# Exploring a minibinder interface on a Comamonas serinivorans protein

The target, a chalcone isomerase domain-containing protein from Comamonas serinivorans (possibly one domain of it): MSHVKRPTETMRSNWMMPAALVAALLCTPAVAQQTKFAPTTTLAGKTLVLNGAGTRYRTVVKVYDLALYVPQKATSREAILAQKGPFRVRLVALRDIDAGDIGRAMVVGMRDNTDPEQAYRLARYTSKIIEIFSADSRIATGTQFGLDWVPGKGADFYLDGKLIGQISDAEFIEPFLSIWIGQAPADHRLKDRLLGLNNQPALAN

The starting design, a 75-residue minibinder: DDDDDFFDDWDRDDDDDDDRRRRRRAWARSFAAALAELLRDNGGSSRARRIVRQVFRILFNPDEQREFRSLLARQ

In silico complex, binder last:
């Protein structure tokens, strides 16, 4: 009787599929306007909650949807950074974007939120970002870009689930998050939604 | 229609604008020096030079590029 051992491995008897399965489906195929982001996700063995999500506009054009995941909900950049991670950022393109344009927007956003005293560290970070996004490639509508930041390991950048670069400096996360939640954010309405300061439903359905 | 007469610009030049320009110039000097140092530290790799020059073009306006180009070219 050599047996049926294999089936029990796939069934582990833990019924944990509903939330994780729904989260995976919502994160992976979200290509339409008004992206639905999962309410929780797992990074480095920790459960993160959706702090907020919203749409970035340039003039009247929707450019991307963005979500910020943190260990506990918070309403300021300082309160988020004090948690010391892990953190997850997910961006879903709402139009076709050149990869180089993403890198340029990041380095501009980081510059706009830093002081001259940080110039040497910022020069290293911006050079790394441009190196990571140096490929001449187009990012199609619905493509997911992401950053996973883990204390002690640094930042991993993903494009449609594929690792495209890493920055190991622990101090990188502060100027990076400041692109969206700093004093000079990319979009003030998006900042408010990421920080949970606007109670309007971002996703009606 | 007598409600469209609107003074188009009162002014925009106050002390905050001068302070902002001064801070921008200080930032640009510090960042250009940092890029030059980064080039020295990386041994003059042609790839590193290309990436640093690209960062320079992205983050500096035309006047700053004219001012600091020779500093980066010497690396």
């Amino acid at each position: 009787m050599s047996h049926v051992k294999r089936p029990t491995e796939t069934m582990r008897s833990n019924w944990m599929m509903p939330a994780a399965l729904v989260a995976a489906l919502l994160c992976t195929p979200a290509v339409a306007q008004q992206t639905k982001f999962a309410p929780t996700t797992t990074l480095a063995g920790k459960t993160l909650v959706l702090n907020g999500a919203g749409t970035r506009y340039r003039t009247v054009v929707k450019v991307y949807d963005l979500a910020l995941y943190v260990p506990q909900k918070a309403t300021s950049r300082e309160a988020i950074l004090a948690q010391k991670g892990p953190f997850r950022v997910r961006l879903v393109a709402l139009r076709d974007i050149d990869a180089g344009d993403i890198g340029r927007a990041m380095v501009v956003g980081m510059r706009d939120n830093t002081d001259p005293e940080q110039a040497y560290r910022l020069a290293r970070y911006t050079s790394k970002i441009i190196e990571i996004f140096s490929a001449d490639s187009r990012i199609a509508t619905g493509t997911q870009f992401g950053l996973d930041w883990v204390p002690g390991k640094g930042a991993d950048f993903y494009l449609d689930g594929k690792l495209i670069g890493q920055i190991s400096d622990a101090e990188f996360i502060e100027p990076f998050l400041s692109i969206w939640i700093g004093q000079a954010p990319a979009d003030h309405r998006l900042k408010d939604r990421l920080l949970g300061l606007n109670n309007q439903p971002a996703l009606a359905n | 229609d007598d409600d469209d007469d609107f003074f188009d610009d009162w002014d925009r030049d106050d002390d905050d604008d001068d302070d902002r320009r001064r801070r921008r110039r200080a930032w640009a000097r510090s960042f250009a020096a940092a890029l030059a140092e980064l080039l020295r530290d990386n041994g003059g790799s042609s790839r590193a030079r290309r990436i640093v020059r690209q960062v320079f073009r992205i983050l500096f306006n035309p006047d700053e590029q004219r001012e600091f180009r020779s500093l980066l070219a010497r690396q």

The site lay mostly on the target's helices. It offered nonpolar surface at Val107, Val108, Pro116, Ala119, Leu122, Ala123 and Ile130, alongside Tyr120, Thr126, Ser127 and the charged Arg104, Arg111, Arg124 and Glu131. The binder's first helix covered the stretch around target Pro116 to Arg124, and its second ran from target Glu131 toward Arg111.

Nothing was measured in a lab: the structures and the effects of mutations were all computed. Each step mutated the binder and was compared with the running best, initially the starting design.

## 1. p.Leu35Phe and p.Val55His

Binder Leu35, in the first helix, grazed target Ala123 and Ser127, while Val55, in the second, packed against target Thr126 and Ile130. The double mutant was a far poorer predicted binder and was dropped. It had no reliable pose to inspect. Crowding by the rings or burial of a polar histidine could be responsible, but the effects could not be separated.

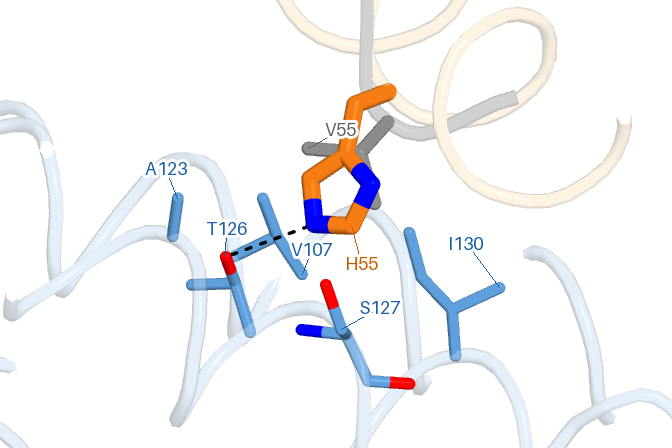
The p.Val55His mutation, with the old side chain in gray, the new one in orange, and target residues including Thr126 and Ile130 in blue. In every panel, a dashed line is a polar contact in that particular model; some don't hold up in repeat predictions, and the text doesn't count them.

## 2. p.Asp41Lys and p.Ile58Leu

Binder Asp41, in the first helix, hydrogen-bonded to target Tyr120. Ile58, in the second, rested on target Arg104 and Ile130. Together the mutations were predicted to destabilize the complex greatly, and both were discarded.

Lys41 found no steady partner, and Leu58 kept only target Arg104. The pose shifted: binder Trp27 and Ser30 gained hydrogen bonds, but Leu59 stopped packing on target Val108 and Arg111. The lost packing may have outweighed the new bonds.

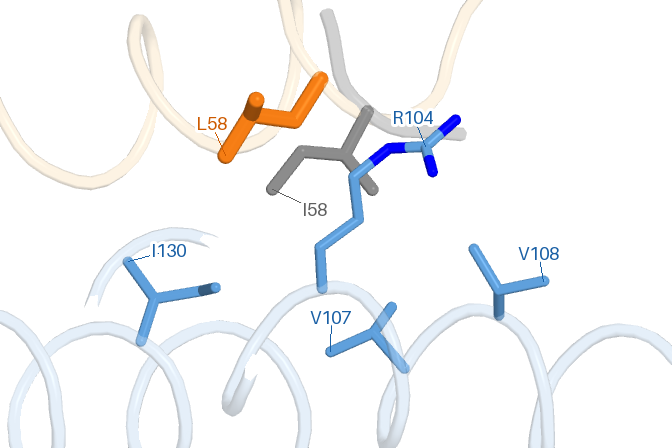
The p.Ile58Leu mutation beside target Arg104, Val107, Val108 and Ile130.

## 3. p.Asp2Glu

Binder Asp2, at the start of the first helix, had no steady contact with the target. Lengthening it by one carbon gave a better predicted binder, which became the running best. Glu2 made no steady contact either, although binder Leu59 now reached target Thr126. The contacts did not explain how so distant a change helped.

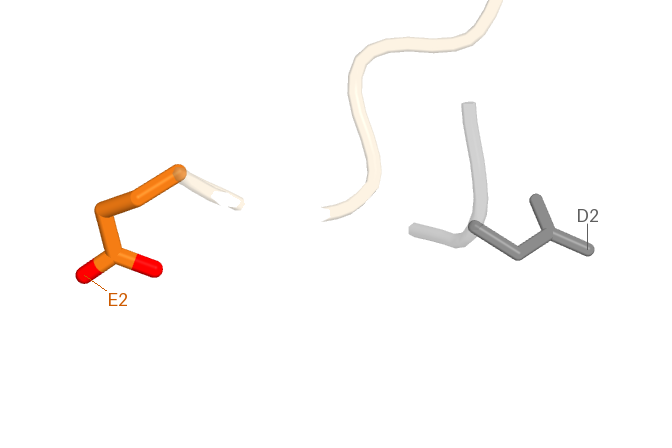
The p.Asp2Glu mutation, with the old binder laid onto the new pose and no target residue near enough to draw.

## 4. p.Ile58Leu

This step changed only binder Ile58, which lay against target Arg104 and Ile130. The complex was predicted to be strongly destabilized, so isoleucine stayed.

Leu58 traded those partners for target Gly100. As the pose moved, binder Trp27 lost target Pro116 and Leu122. Leucine is the same size as isoleucine but branches farther from the backbone, so shape probably mattered here. This mutation alone could have accounted for the result of step 2.

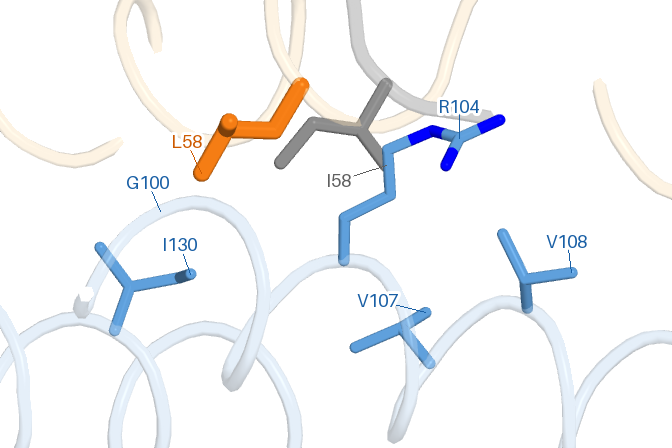
The p.Ile58Leu mutation among target Gly100, Arg104 and Ile130.

## 5. p.Trp27Arg and p.Ala34Lys

In the binder's first helix, Trp27 packed against target Arg111, Pro116 and Leu122, and Ala34 against target Tyr120. A much poorer predicted binder resulted, and it was set aside.

The binder adopted a different pose. Arg27 hydrogen-bonded to the backbone of target Asp112, while Lys34 formed a salt bridge with target Glu117 and touched Ala119. Flexible, charged side chains seemed a poor substitute for the original packing, though neither could be blamed individually.

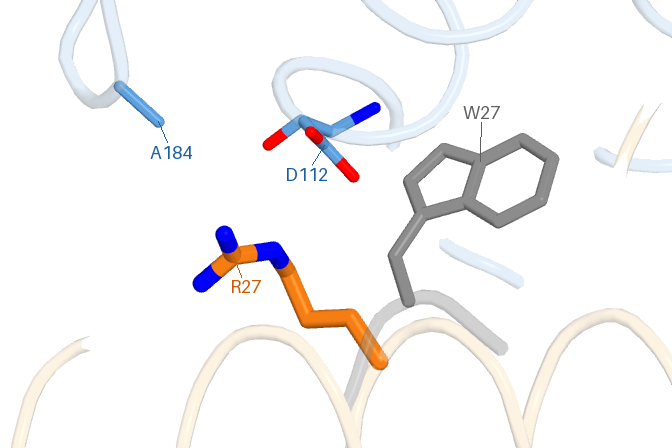
The p.Trp27Arg mutation near target Asp112 and Ala184, with the old binder laid onto the new pose.

## 6. p.Leu38Asp

Binder Leu38, late in the first helix, leaned on target Ala123 and Arg124. Aspartate there was predicted to destabilize the complex and was not kept. It formed a salt bridge with target Arg124 but gave up the packing. Exposed salt bridges compete with water, and this one probably did not repay the loss of leucine's nonpolar surface.

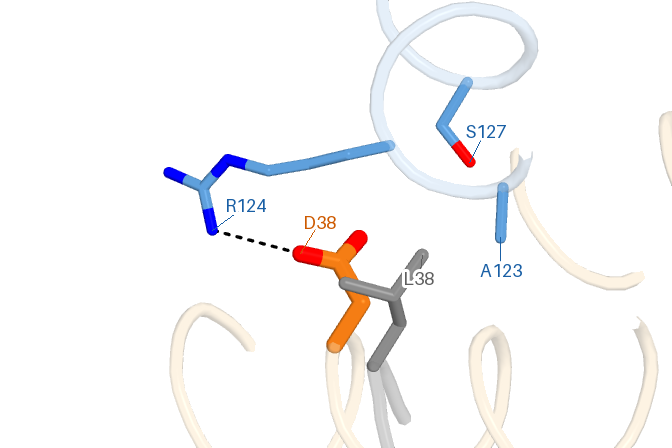
The p.Leu38Asp mutation facing target Ala123, Arg124 and Ser127.

## 7. p.Glu37Leu

Binder Glu37, also in the first helix, lay against target Tyr120. The leucine variant was a far poorer predicted binder, leaving the running best unchanged.

Leu37 still packed on the tyrosine, but the pose shifted, with binder Val55 losing target Ser127 and Leu59 losing target Thr126. Glutamate may suit this spot because it offers both a short carbon chain for the ring and a polar tip for water or the tyrosine hydroxyl.

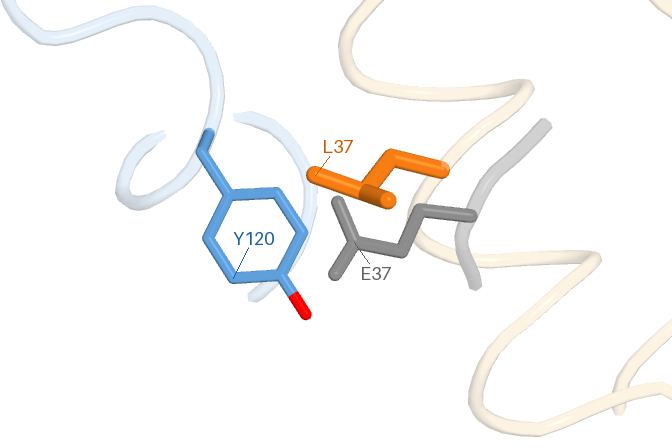
The p.Glu37Leu mutation next to target Tyr120.

## 8. p.Ala26Leu and p.Asp41Glu

In the running best, binder Ala26 only brushed target Pro116, and Asp41 only brushed target Tyr120. Enlarging both left predicted stability essentially unchanged, and neither mutation was carried forward.

Leu26 packed on the proline, while Glu41 hydrogen-bonded to the tyrosine and formed a salt bridge with target Arg124. These contacts at the rim may have been too exposed to add much, or the mutations may have offset each other.

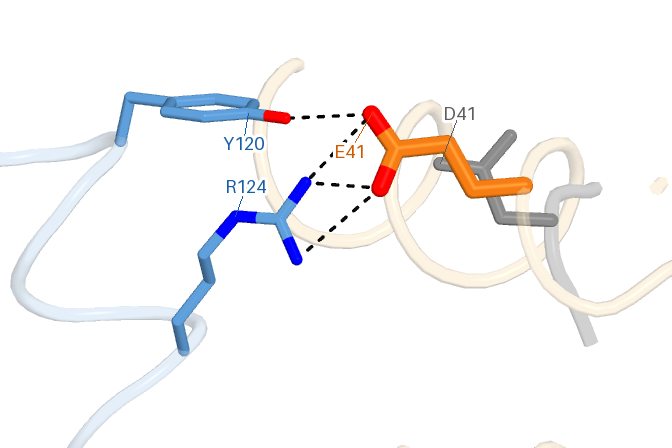
The p.Asp41Glu mutation with target Tyr120 and Arg124.

## 9. p.Leu59Phe

Binder Leu59, in the second helix, nestled among target Val107, Val108, Arg111 and Thr126, with a backbone hydrogen bond to Arg111. Phenylalanine was predicted to destabilize the complex severely and was rejected.

The ring kept most of those neighbors but lost target Val108 and the hydrogen bond. Binder Val55 also parted from target Ser127. A larger, flat side chain probably could not settle as closely as leucine.

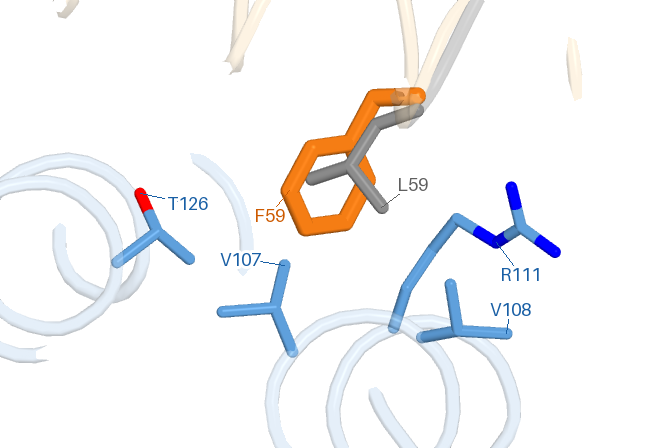
The p.Leu59Phe mutation among target Val107, Val108, Arg111 and Thr126.

## 10. p.Ile58Val

Valine kept the branching of binder Ile58 but trimmed a carbon from the side chain touching target Arg104 and Ile130. This made a much poorer predicted binder, and it was discarded.

Val58 reached only the arginine. In the binder's other helix, Trp27, Phe31 and Leu35 lost target Pro116, Leu122 and Ala123, respectively. Read with the leucine result, this suggested that both length and branching mattered.

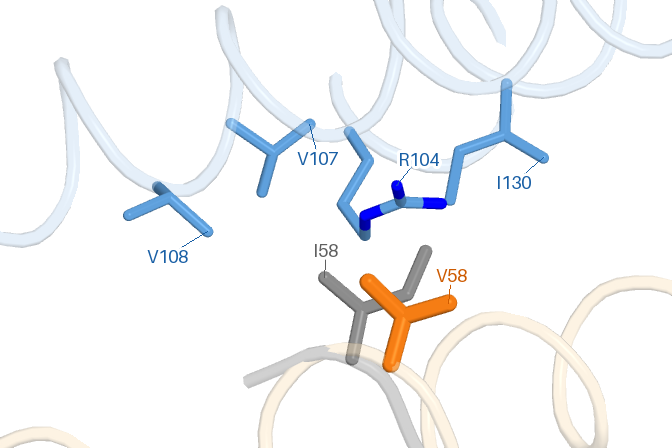
The p.Ile58Val mutation near target Arg104 and Ile130.

## 11. p.Trp27Tyr

Binder Trp27, spanning target Arg111, Pro116 and Leu122, was exchanged for a smaller aromatic residue. The prediction was a large destabilization of the complex, so tryptophan remained.

In a shifted pose, Tyr27 kept target Pro116 but lay against the loop residues Thr114 and Asp115 instead of Arg111 and Leu122. Tryptophan's broad double ring probably bridged this patch in a way that neither tyrosine nor the earlier arginine could.

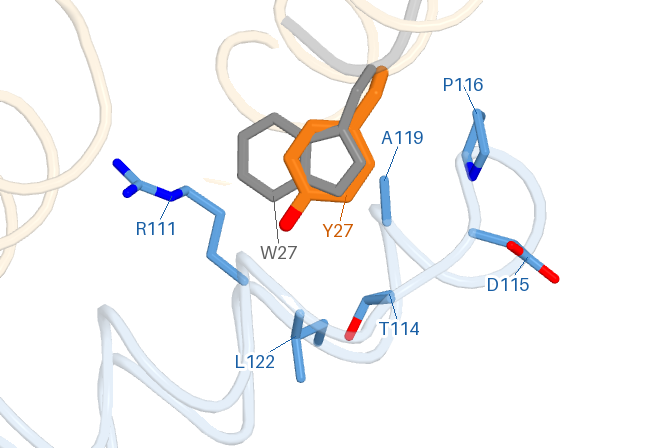
The p.Trp27Tyr mutation with target Arg111, Thr114, Asp115, Pro116 and Leu122.

## 12. p.Phe31Leu and p.Glu37Phe

Binder Phe31 covered target Ala119, Leu122 and Ala123 from the first helix, and Glu37 touched target Tyr120. Mutating both produced a far poorer predicted binder, which was dropped. No dependable pose emerged. Shrinking Phe31 may have left a gap, but position 37 had already proved sensitive to a nonpolar replacement, so the cause stayed open.

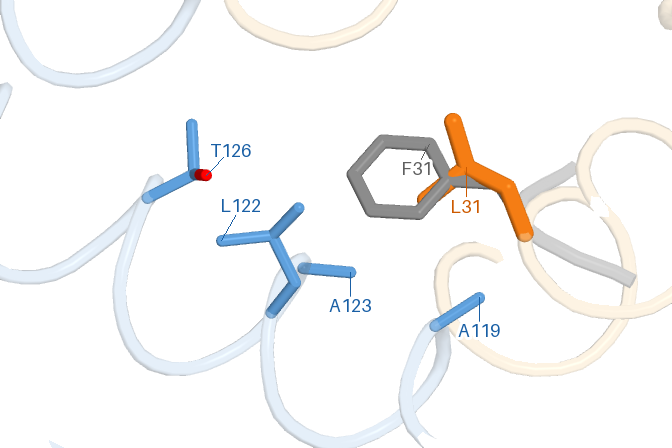
The p.Phe31Leu mutation over target Ala119, Leu122, Ala123 and Thr126.

## 13. p.Leu38Ala

Binder Leu38, packed on target Ala123 and Arg124, was cut back to alanine. The change was predicted to destabilize the complex heavily and was not retained.

Ala38 made no steady contact, the pose shifted, and neighboring Glu37 came off target Tyr120. Both replacements at this position thus lost leucine's packing. Aspartate may have suffered less because its salt bridge offered partial compensation.

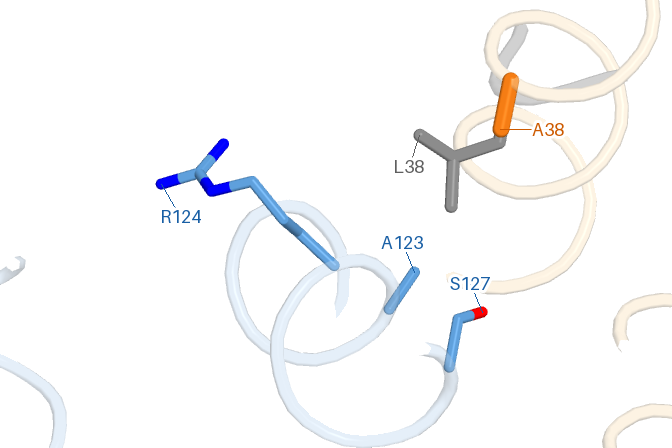
The p.Leu38Ala mutation opposite target Ala123, Arg124 and Ser127.

## 14. p.Ser30Trp

Binder Ser30, in the first helix, made glancing contact with target Pro116 and Ala119. With tryptophan there, the design was a much poorer predicted binder and was abandoned. Its pose was too uncertain to interpret, but a plausible explanation is that the light contact had concealed a space too narrow for a bulky ring.

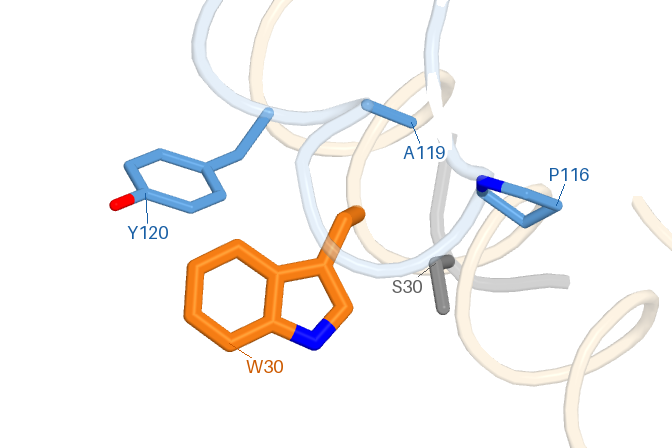
The p.Ser30Trp mutation beside target Pro116, Ala119 and Tyr120.

## 15. p.Ile58Gln

This step put a polar side chain where binder Ile58 met target Arg104 and Ile130. A large predicted destabilization followed, and isoleucine again stayed.

Gln58 packed on the arginine and hydrogen-bonded to it, but lost target Ile130. Binder Leu35, Glu37 and Val55 also lost contacts. As with leucine and valine, the disturbance reached the other helix, suggesting that isoleucine's shape helped seat the whole binder.

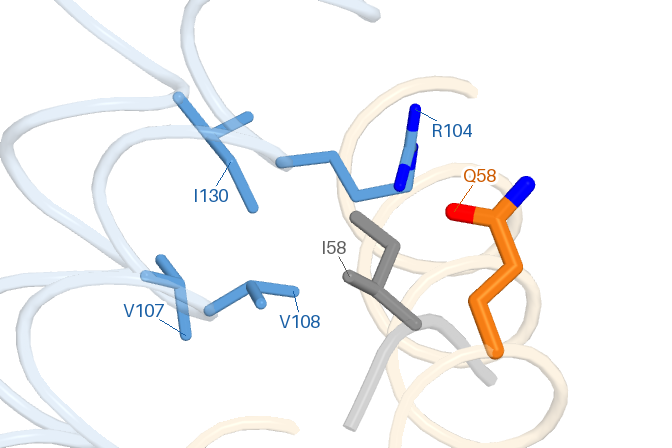
The p.Ile58Gln mutation with target Arg104, Val107, Val108 and Ile130.

## 16. p.Ala34Gly and p.Val55Leu

Binder Ala34 touched target Tyr120, and Val55 sat against target Thr126, Ser127 and Ile130. The pair was predicted to stabilize the complex, and both mutations joined the running best.

Leu55 kept valine's partners and also reached target Val107. Gly34 only skimmed the surface, while binder Ala33 moved onto target Tyr120. Binder Trp27 lost target Leu122, and Ile51 and Ile58 lost target Ile130, so those particular contacts were evidently not indispensable. Leucine may have filled the space better, or glycine may have allowed a closer approach; neither was tested alone.

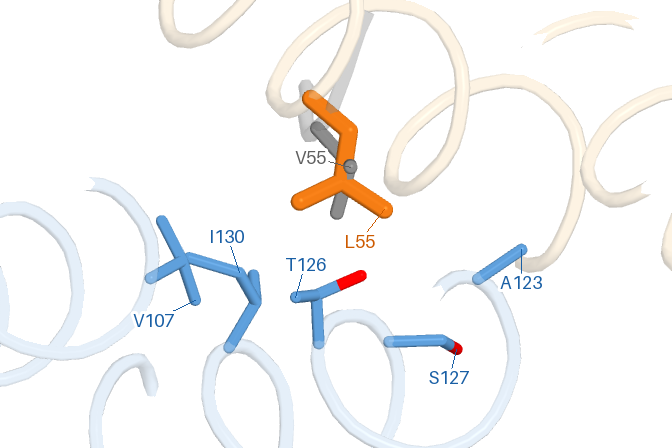
The p.Val55Leu mutation among target Val107, Thr126, Ser127 and Ile130.

## 17. p.Asp1Ser and p.Phe7Tyr

Neither binder Asp1, at the chain's tip, nor Phe7, early in the first helix, touched the target steadily. The variant was neither a clearly better nor a clearly poorer predicted binder, and it was not adopted. The new residues also stayed off the interface, which probably explained the neutral result despite some added contacts elsewhere.

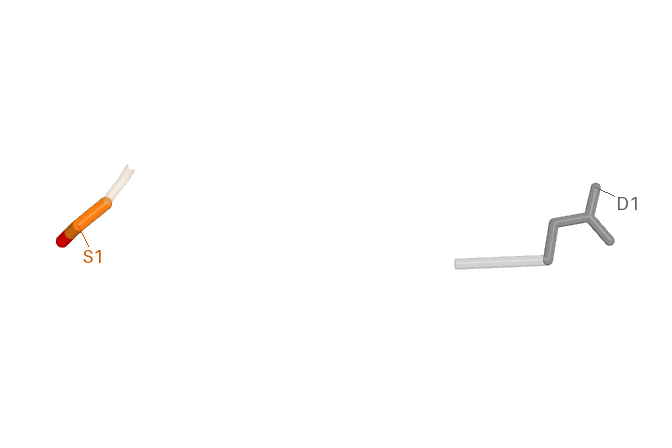
The p.Asp1Ser mutation, with the old binder laid onto the new pose and no target residue within drawing range.

## The final design

The overall best came from step 16 and carried p.Asp2Glu, p.Ala34Gly and p.Val55Leu. It was a far better predicted binder than the starting design, with a confidently modelled interface.

Its sequence: DEDDDFFDDWDRDDDDDDDRRRRRRAWARSFAAGLAELLRDNGGSSRARRIVRQLFRILFNPDEQREFRSLLARQ

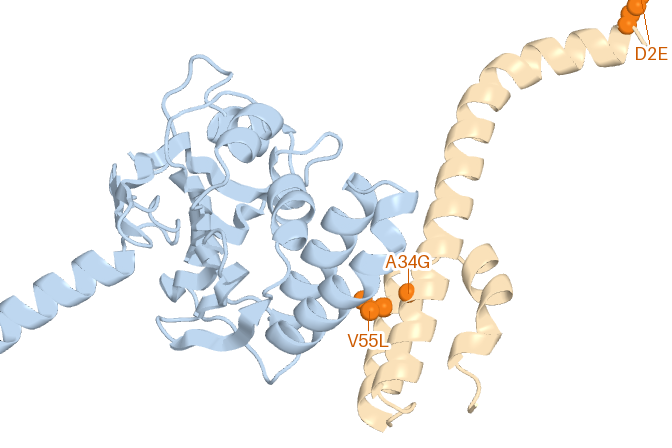
The final complex, with the target in pale blue, the binder in pale orange, and side chains that differ from the start as orange spheres.

## What this target wants from a binder

The predictions favored closely fitted, mostly nonpolar side chains on both binder helices. On the first, Trp27 supplied a broad ring against target Arg111, Pro116 and Ala119, plus a hydrogen bond to Thr114. Phe31 covered target Ala119, Leu122 and Ala123, though it was never mutated alone. Small residues at binder positions 30 and 34 and glutamate at 37 suited the area around target Tyr120. Leucine was preferred at 38, although it made no clear contact in the final model.

On the second helix, the predictions favored Ile58 against target Arg104 and Leu59 against target Val107, Val108 and Arg111. Leu55, introduced together with Gly34, stretched from target Val107 to Ile130. Salt bridges from binder Arg23 to target Asp115 and from binder Arg47 to target Glu131 flanked this core, but went untested.

The predictions argued against trading packing for polar bonds, putting bulky rings at binder positions 30 or 59, and assuming that a similar side chain would do at 27 or 58.